Shaping a helical minibinder against a nematode PDZ domain

The target was a PDZ domain-containing protein from the nematode order Rhabditida. The site ran from a stretch of loops, past a short strand, to a helix offering both hydrophobic surface and positive charge. Nothing here came from an experiment: every structure and every outcome was computed.

Target sequence: MGDKNGGAPTMDIEIPMEEGEPLGATPNDKLIITKVQGGTIAEGKLRIGDQIIKVNGQSISDQTSFFKALRYAPPLARLTIIRWVLT

Starting binder, 90 residues: SSIDEEWAKLEELLERLMKVAKELMKRDPKKKDFFKYLLDTLEEHRFIISAIKKDVGDDEEEAREDIEYWRRVLRRTEKRIERAEREEEQ

Co-folded model of the target and the binder:
């Protein structure tokens, strides 16, 4: 019963990724995905509204730290995100 | 070259590649989806490079490392475009 924390559900999304390959999803300054491009490695895995909180176990606090963490993520970017179940 | 000039050269290369990919996307229906993917890739790179440039400010050592990384990334895309151009002209 003490498990009613106010946090939204989190999940891990694994995206195989090559060096220099774009993610295809654009986070805003709160790390919420606002665009997912077709034909990219993010399509079908990330959704508009997902909020990025970790990359490969590393907590992410802003866009630049996210982009730099992705630089070193290949061959696999494991993103920990907040996603609402109904979306 | 000054660090400002190096940023400008990187951004110029990026814009040239985007222009070429856009033109090829329109002229080569067999490879339209491929060039669209490259154009979308370059647009994402532009967004990231702009954000990193703003964040690094006047830290010249960090900027030089970032410029070298992104130059390498853009050169790989350039080679992919050039290869696809040669195949289209055959």
């Amino acid at each position: 019963m003490g498990d009613k924390n106010g946090g939204a559900p989190t999940m891990d999304i694994e995206i195989p990724m090559e060096e220099g390959e774009p993610l295809g999803a654009t986070p805003n300054d709160k790390l919420i995905i606002t665009k997912v491009q077709g034909g990219t490695i993010a399509e079908g895995k990330l959704r508009i509204g997902d909020q990025i909180i970790k990359v490969n176990g590393q907590s992410i606090s802003d866009q630049t730290s996210f982009f730099k963490a992705l630089r070193y993520a290949p061959p696999l970017a494991r993103l920990t995100i907040i996603r609402w179940v109904l979306t | 070259s000054s660090i400002d000039e190096e940023w400008a050269k990187l951004e110029e290369l990026l814009e040239r590649l985007m222009k070429v990919a856009k033109e090829l996307m329109k002229r080569d229906p067999k490879k339209k989806d491929f060039f669209k993917y490259l154009l979308d890739t370059l647009e994402e790179h532009r967004f990231i490079i702009s954000a990193i440039k703003k964040d690094v400010g006047d830290d010249e050592e960090e900027a030089r490392e970032d410029i070298e990384y992104w130059r390498r990334v853009l050169r790989r895309t350039e080679k992919r475009i050039e290869r696809a151009e040669r195949e289209e002209e055959q």

The binder began by using its second and third helices. Helix 2 laid Thr41 and Glu44 against the target's Pro22 loop and gathered Phe47, Ile48 and Ala51 around the target's Phe67. Helix 3 supplied salt bridges, from Glu62 and Asp66 to the target's Lys68, from Asp66 to its Arg71, and from Arg72 to its Glu19. Every substitution below was made in the binder, starting from the working design, meaning the best one up to that point.

The first design combined Glu44→Ser, Tyr69→Leu, Trp70→Glu and Val73→Thr. Glu44 had hydrogen-bonded to the target's backbone at Leu23 and Gly24. On helix 3, Tyr69 had rested on the target's Arg71, Trp70 had grazed it, and Val73 had met the target's Gly20. This binder was predicted to underperform the working design by a wide margin. No reliable binding arrangement emerged, and the loss could not be traced to any one substitution.

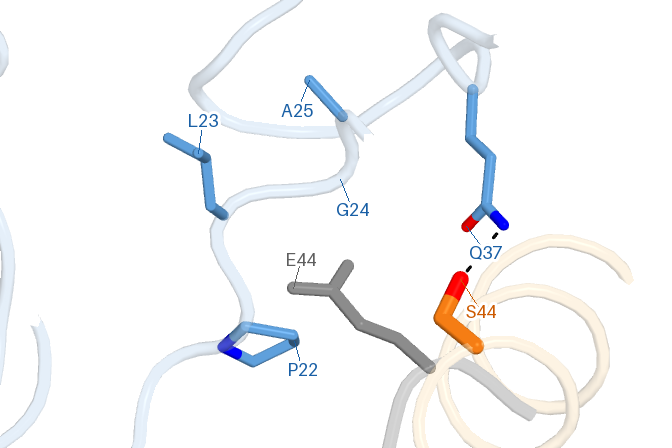
Glu44→Ser near the target's Pro22, Leu23 and Gly24, with the old side chain gray, the new one orange and target residues blue. Dashes in these pictures mark polar contacts in a single prediction; some don't hold up in repeat predictions, and the text doesn't count them.

Next came Val56→Thr, at a helix 2 position with no lasting target contact. Against the working design, it was predicted to leave binding about unchanged, and it was not kept. Threonine made no lasting contact either, so exchanging a methyl for a hydroxyl probably mattered little here.

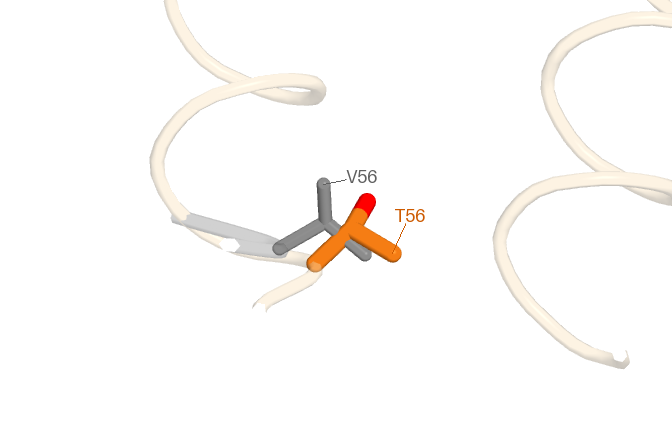
Val56→Thr, with no target residue near enough to be drawn.

Consider Asp40→Glu, Asp55→Leu and Tyr69→Gly together. On helix 2, Asp40 had brushed the target's Gln37 and Asp55 had leaned on its Thr64, while Tyr69 had covered its Arg71. The combination was predicted to hurt binding badly, and the complex could not be modelled with confidence. Glycine removes the ring and tends to destabilize helices, which made it a suspect, though not an isolated one.

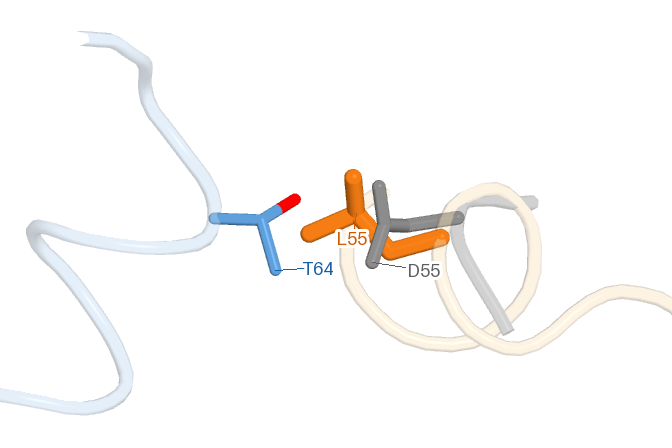
Asp55→Leu beside the target's Thr64, with the variant superimposed on the working design's pose.

Val73→Ala shortened the side chain that touched the target's Gly20. The variant's predicted grip loosened, and valine stayed. Alanine made no steady contact, and the binder also lost its Arg72 salt bridge to the target's Glu19 and its Ala51 contact with the target's Phe67. Because glycine has no side chain to offer, the binder probably had to supply the bulk at this spot.

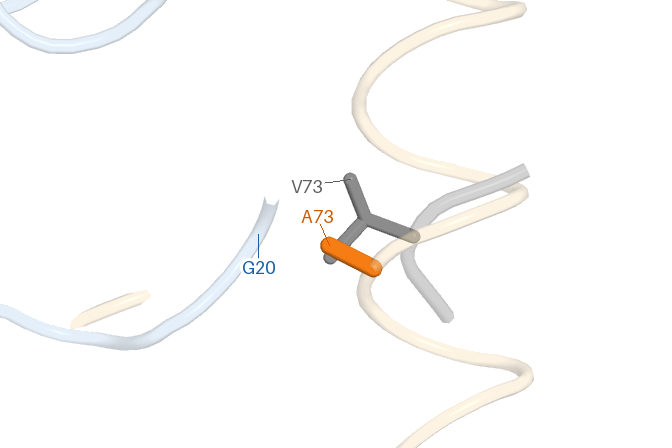
Val73→Ala opposite the target's Gly20.

Ala51→Val enlarged a helix 2 residue lying against the target's Phe67. This binder was predicted to outperform the working design and took its place. Valine met the same ring, and its extra methyl groups probably filled the space beside it more completely.

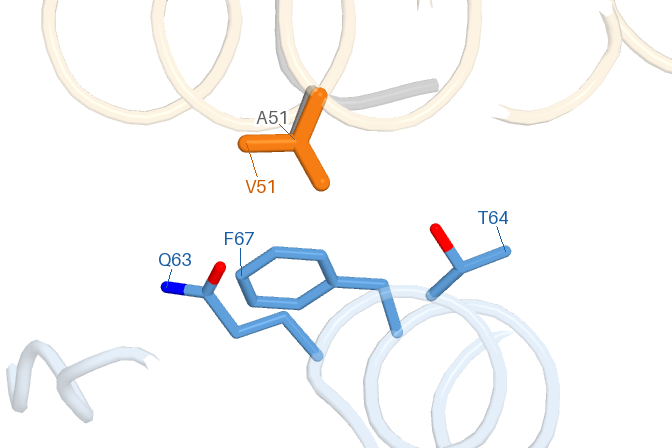
Ala51→Val near the target's Gln63, Thr64 and Phe67.

The next design carried Ile48→Ala, Val51→Met, Tyr69→Pro and Arg76→Gln. Ile48 and Val51 had both pressed on the target's Phe67, Tyr69 had lain on its Arg71, and Arg76 on helix 3 had paired with its Glu19. Against the working design, the set was predicted to make a far poorer binder, with no dependable docked structure. A disturbed hydrophobic cluster, a proline inside a helix and a lost charge were all plausible causes.

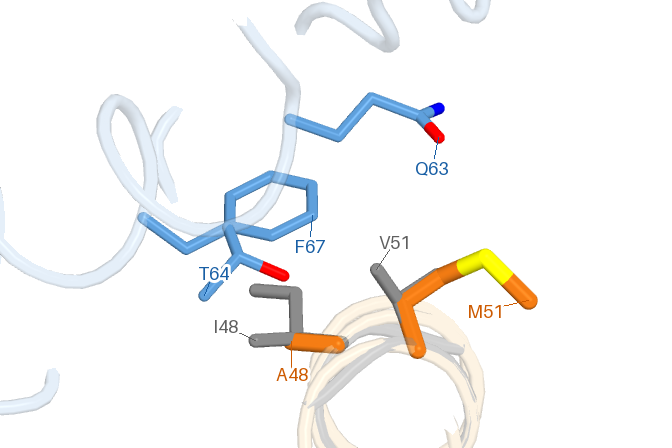
Val51→Met and Ile48→Ala near the target's Gln63, Thr64 and Phe67, superimposed on the working design's pose.

Asp66→Glu lengthened the acid that bridged the target's Lys68 and Arg71. It made little predicted difference to binding and was not adopted. Glutamate kept both salt bridges, suggesting that these flexible partners accepted either length. Elsewhere, Val51 reached the target's Gln63, while Arg72 and Val73 let go of the target's Glu19 and Gly20.

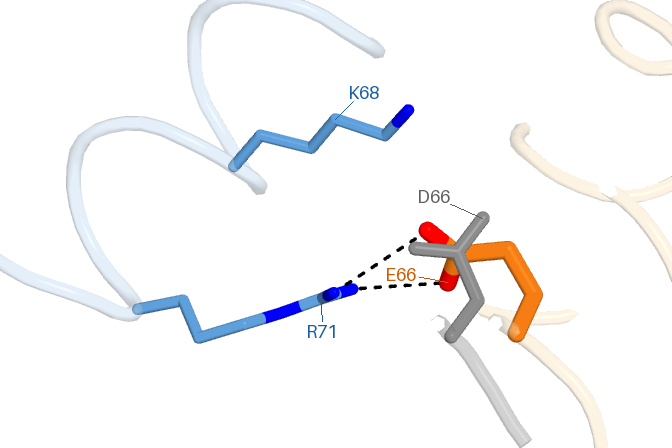
Asp66→Glu facing the target's Lys68 and Arg71.

Asp40→Ser replaced an acid that only skimmed the target's Gln37. The predicted grip neither tightened nor loosened appreciably, so aspartate remained. Serine did hydrogen-bond to that glutamine, but an exposed hydrogen bond competes with water, which may explain why it added so little.

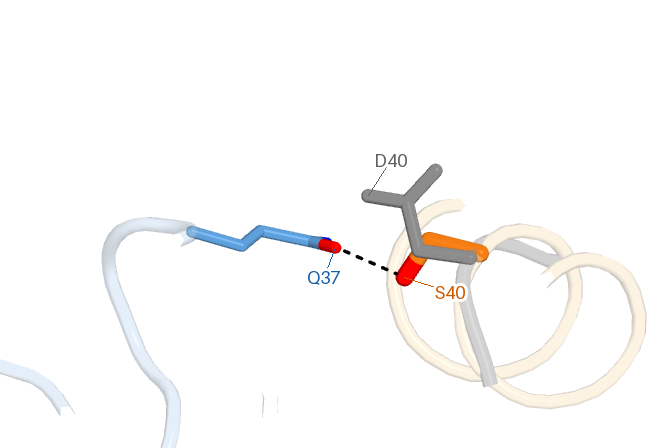
Asp40→Ser beside the target's Gln37.

Tyr69→Asp put an acid where the ring had rested on the target's Arg71. This binder was predicted to fall far short of the working design and was discarded. Aspartate formed a salt bridge and a backbone hydrogen bond with that arginine, plus a hydrogen bond to the target's Tyr72, and the binder's Trp70 settled against the arginine too. However, Asp66 lost its bridge to the target's Arg71, and the binder's Arg72 ended up close to that like charge. The new polar contacts apparently could not replace a broad aromatic face, an inference consistent with the poor results of the earlier designs lacking Tyr69.

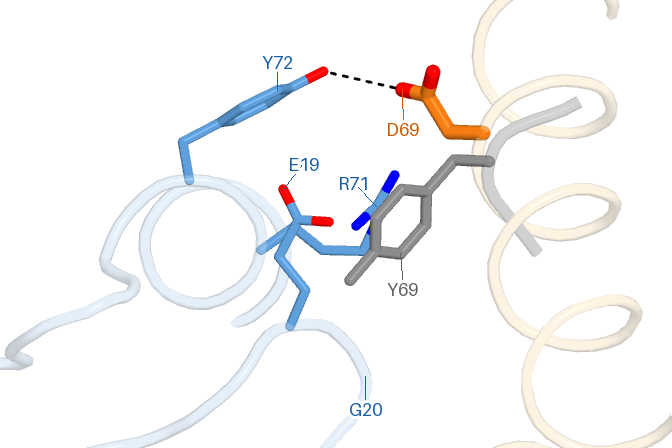
Tyr69→Asp among the target's Glu19, Gly20, Arg71 and Tyr72.

Ile52→Val trimmed a helix 2 residue in light contact with the target's Thr64, Phe67, Lys68 and Arg71. Against the working design, it was predicted to give a poorer binder, and isoleucine stayed. Valine held none of those contacts steadily, so several faint touches had probably added up to something useful.

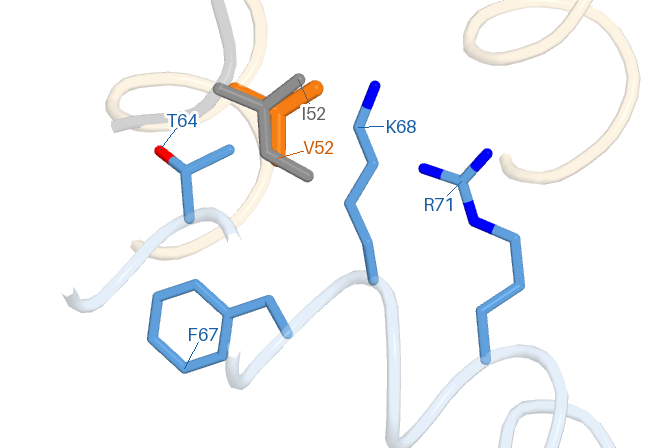
Ile52→Val near the target's Thr64, Phe67, Lys68 and Arg71.

Now take Asp55→Ser, Glu62→Tyr, Tyr69→Asn and Trp70→Tyr. Asp55 had touched the target's Thr64, Glu62 had paired with its Lys68, and Tyr69 and, more faintly, Trp70 had met its Arg71. Together they were predicted to harm binding severely, leaving the binder without a credible position on the target. Losing Tyr69 again fitted the pattern, although the other substitutions may have shared the blame.

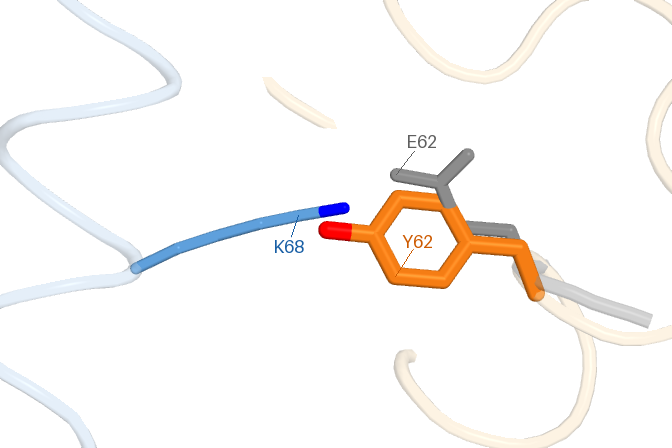
Glu62→Tyr near the target's Lys68, superimposed on the working design's pose.

Glu44→Tyr altered the residue that lay on the target's Pro22 and bonded to its Leu23 and Gly24 backbone. The predicted grip tightened, and this became the working design. Tyrosine spread across the target's Pro22, Gly24 and Ala25 and hydrogen-bonded to the backbone of the last two. The binder's Tyr37 and Thr41 also gained hydrogen bonds to the target's Gln37, and Tyr37 reached the target's Gly39, though Val51 and Val73 slipped off the target's Phe67 and Gly20. A flat ring tipped with a hydroxyl probably suited this stretch of small residues, covering it while still bonding to its backbone.

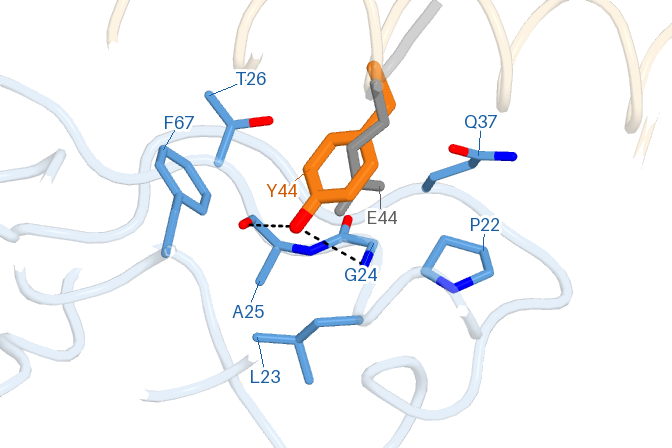
Glu44→Tyr alongside the target's Pro22, Leu23, Gly24 and Ala25.

Asp55→Gly, Glu65→Asp and Asp66→Glu came together. Asp55 had leaned on the target's Thr64, Glu65 on helix 3 had only grazed its Arg71, and Asp66 had bridged its Lys68 and Arg71. This binder was predicted to outperform the working design, and all three were carried forward. Asp65 and Glu66 both formed salt bridges to the target's Arg71. Gly55 kept only slight contact with the target's Thr64, while Val51 settled against that threonine and regained the target's Phe67. The new ion pair or the closer fit may have helped, but neither was tested separately here.

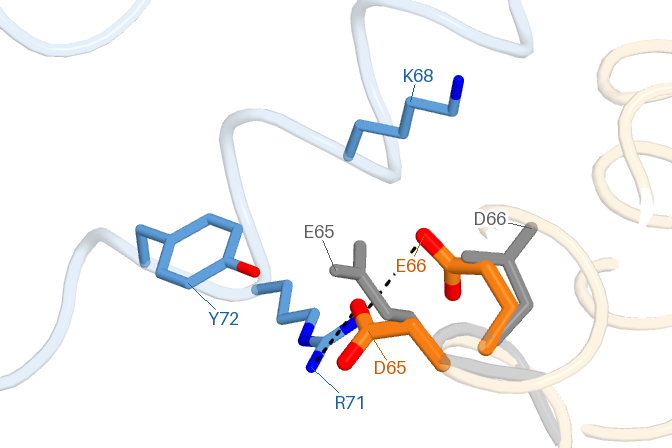
Asp66→Glu and Glu65→Asp near the target's Lys68, Arg71 and Tyr72.

Asp65→Asn kept the shape but removed the charge of a residue paired with the target's Arg71. Against the working design, it was predicted to leave a much poorer binder and was dropped. Asparagine made no lasting contact. Glu66 picked up the target's Lys68, but Asp40 lost the target's Gln37, Tyr44 its hydrogen bond to the target's Gly24, and Val51 the target's Thr64. So small a change with such distant effects suggested that the charge helped seat the whole binder.

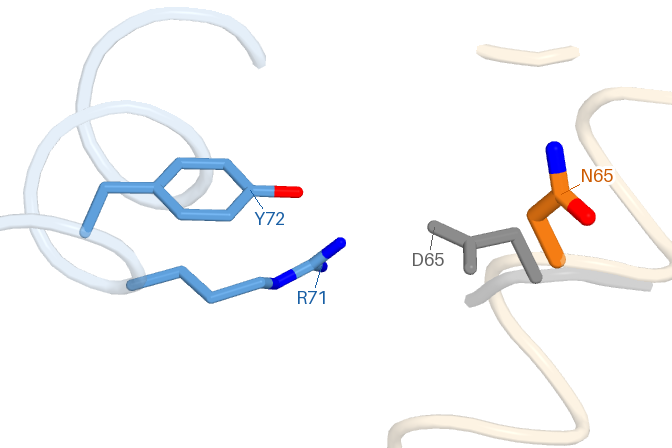
Asp65→Asn near the target's Arg71 and Tyr72.

Consider next Phe47→Ser, Ile52→Pro and Glu62→Ile. Phe47 had lain against the target's Thr26 and Phe67, Ile52 had lightly touched the target's helix, and Glu62 had paired with its Lys68. The trio was predicted to hurt binding greatly, and no trustworthy complex was obtained. It removed a ring and a charge while putting proline into helix 2, and any of these might have been enough.

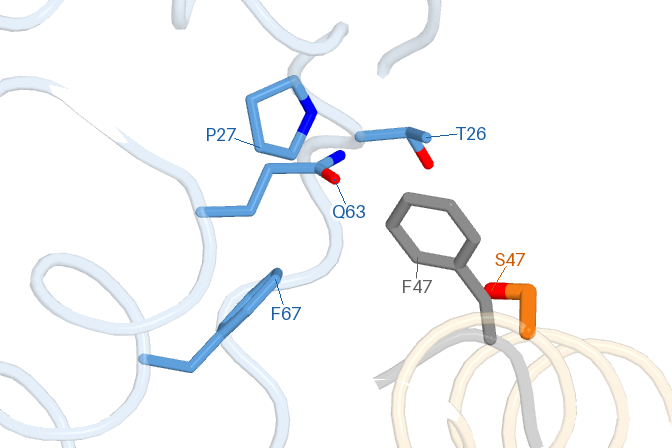
Phe47→Ser near the target's Thr26, Pro27, Gln63 and Phe67.

Another design joined Lys32→Arg, Asp40→Glu, Trp70→Tyr and Val73→Ile. Lys32 on helix 2 and Trp70 had no steady target contact, Asp40 by now rested on the target's Gln37, and Val73 just reached its Gly20. The predicted grip tightened, and all four were kept. Arg32 and Tyr70 stayed clear of the target, Glu40 maintained the glutamine contact, and Ile73 sat more firmly on the glycine. Arg76 gained a salt bridge to the target's Glu19, while Thr41 left the target's Pro22. More bulk at position 73 agreed with the earlier loss on shrinking it, but isoleucine could not be credited alone.

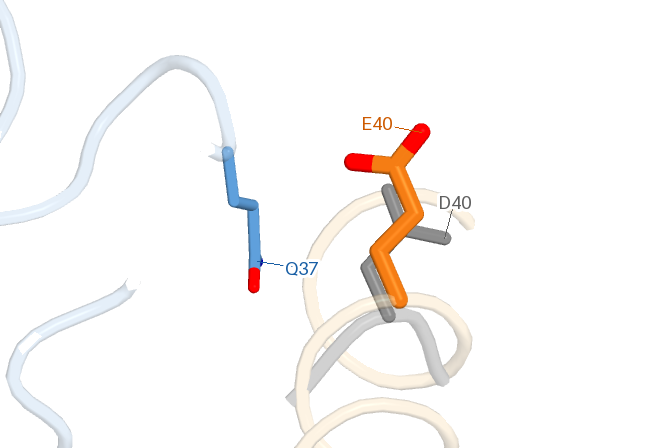
Asp40→Glu beside the target's Gln37.

That design was the best overall, with a confidently modelled interface and far better predicted binding than the start. It carried Lys32→Arg, Asp40→Glu, Glu44→Tyr, Ala51→Val, Asp55→Gly, Glu65→Asp, Asp66→Glu, Trp70→Tyr and Val73→Ile.

Final sequence: SSIDEEWAKLEELLERLMKVAKELMKRDPKKRDFFKYLLETLEYHRFIISVIKKGVGDDEEEARDEIEYYRRILRRTEKRIERAEREEEQ

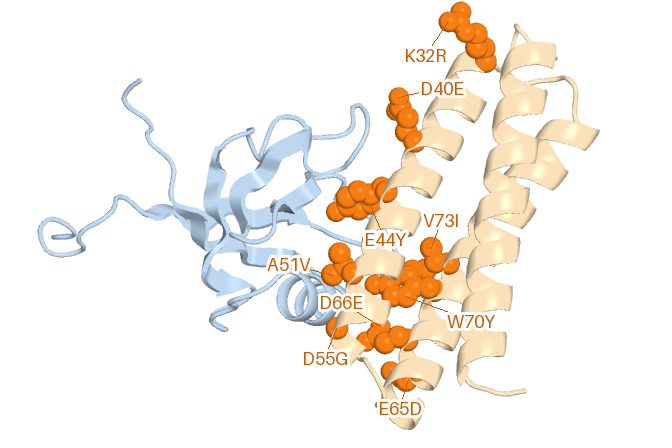
The whole final complex, with the target pale blue, the binder pale orange and the side chains that differ from the start as orange spheres.

On binder helix 2, the predictions favored tyrosine at 44, covering the target's Pro22, Gly24 and Ala25, and a hydrophobic cluster of Phe47, Ile48 and Val51 around the target's Phe67, with isoleucine alongside at 52. On helix 3, they favored tyrosine at 69 and an acid at 65 against the target's Arg71, and a branched hydrophobic residue at 73 over the target's Gly20. Supporting salt bridges came from binder acids at 62 and 66, facing the target's Lys68 and Arg71, and binder arginines at 72 and 76, facing its Glu19.

The predictions argued against replacing Tyr69, neutralizing Asp65, or shrinking residues 52 and 73. Helical prolines also appeared only in poorly faring designs, though never alone. Positions 40 and 56 tolerated the small polar residues tried there, and an added hydrogen bond or salt bridge did not by itself guarantee better predicted binding.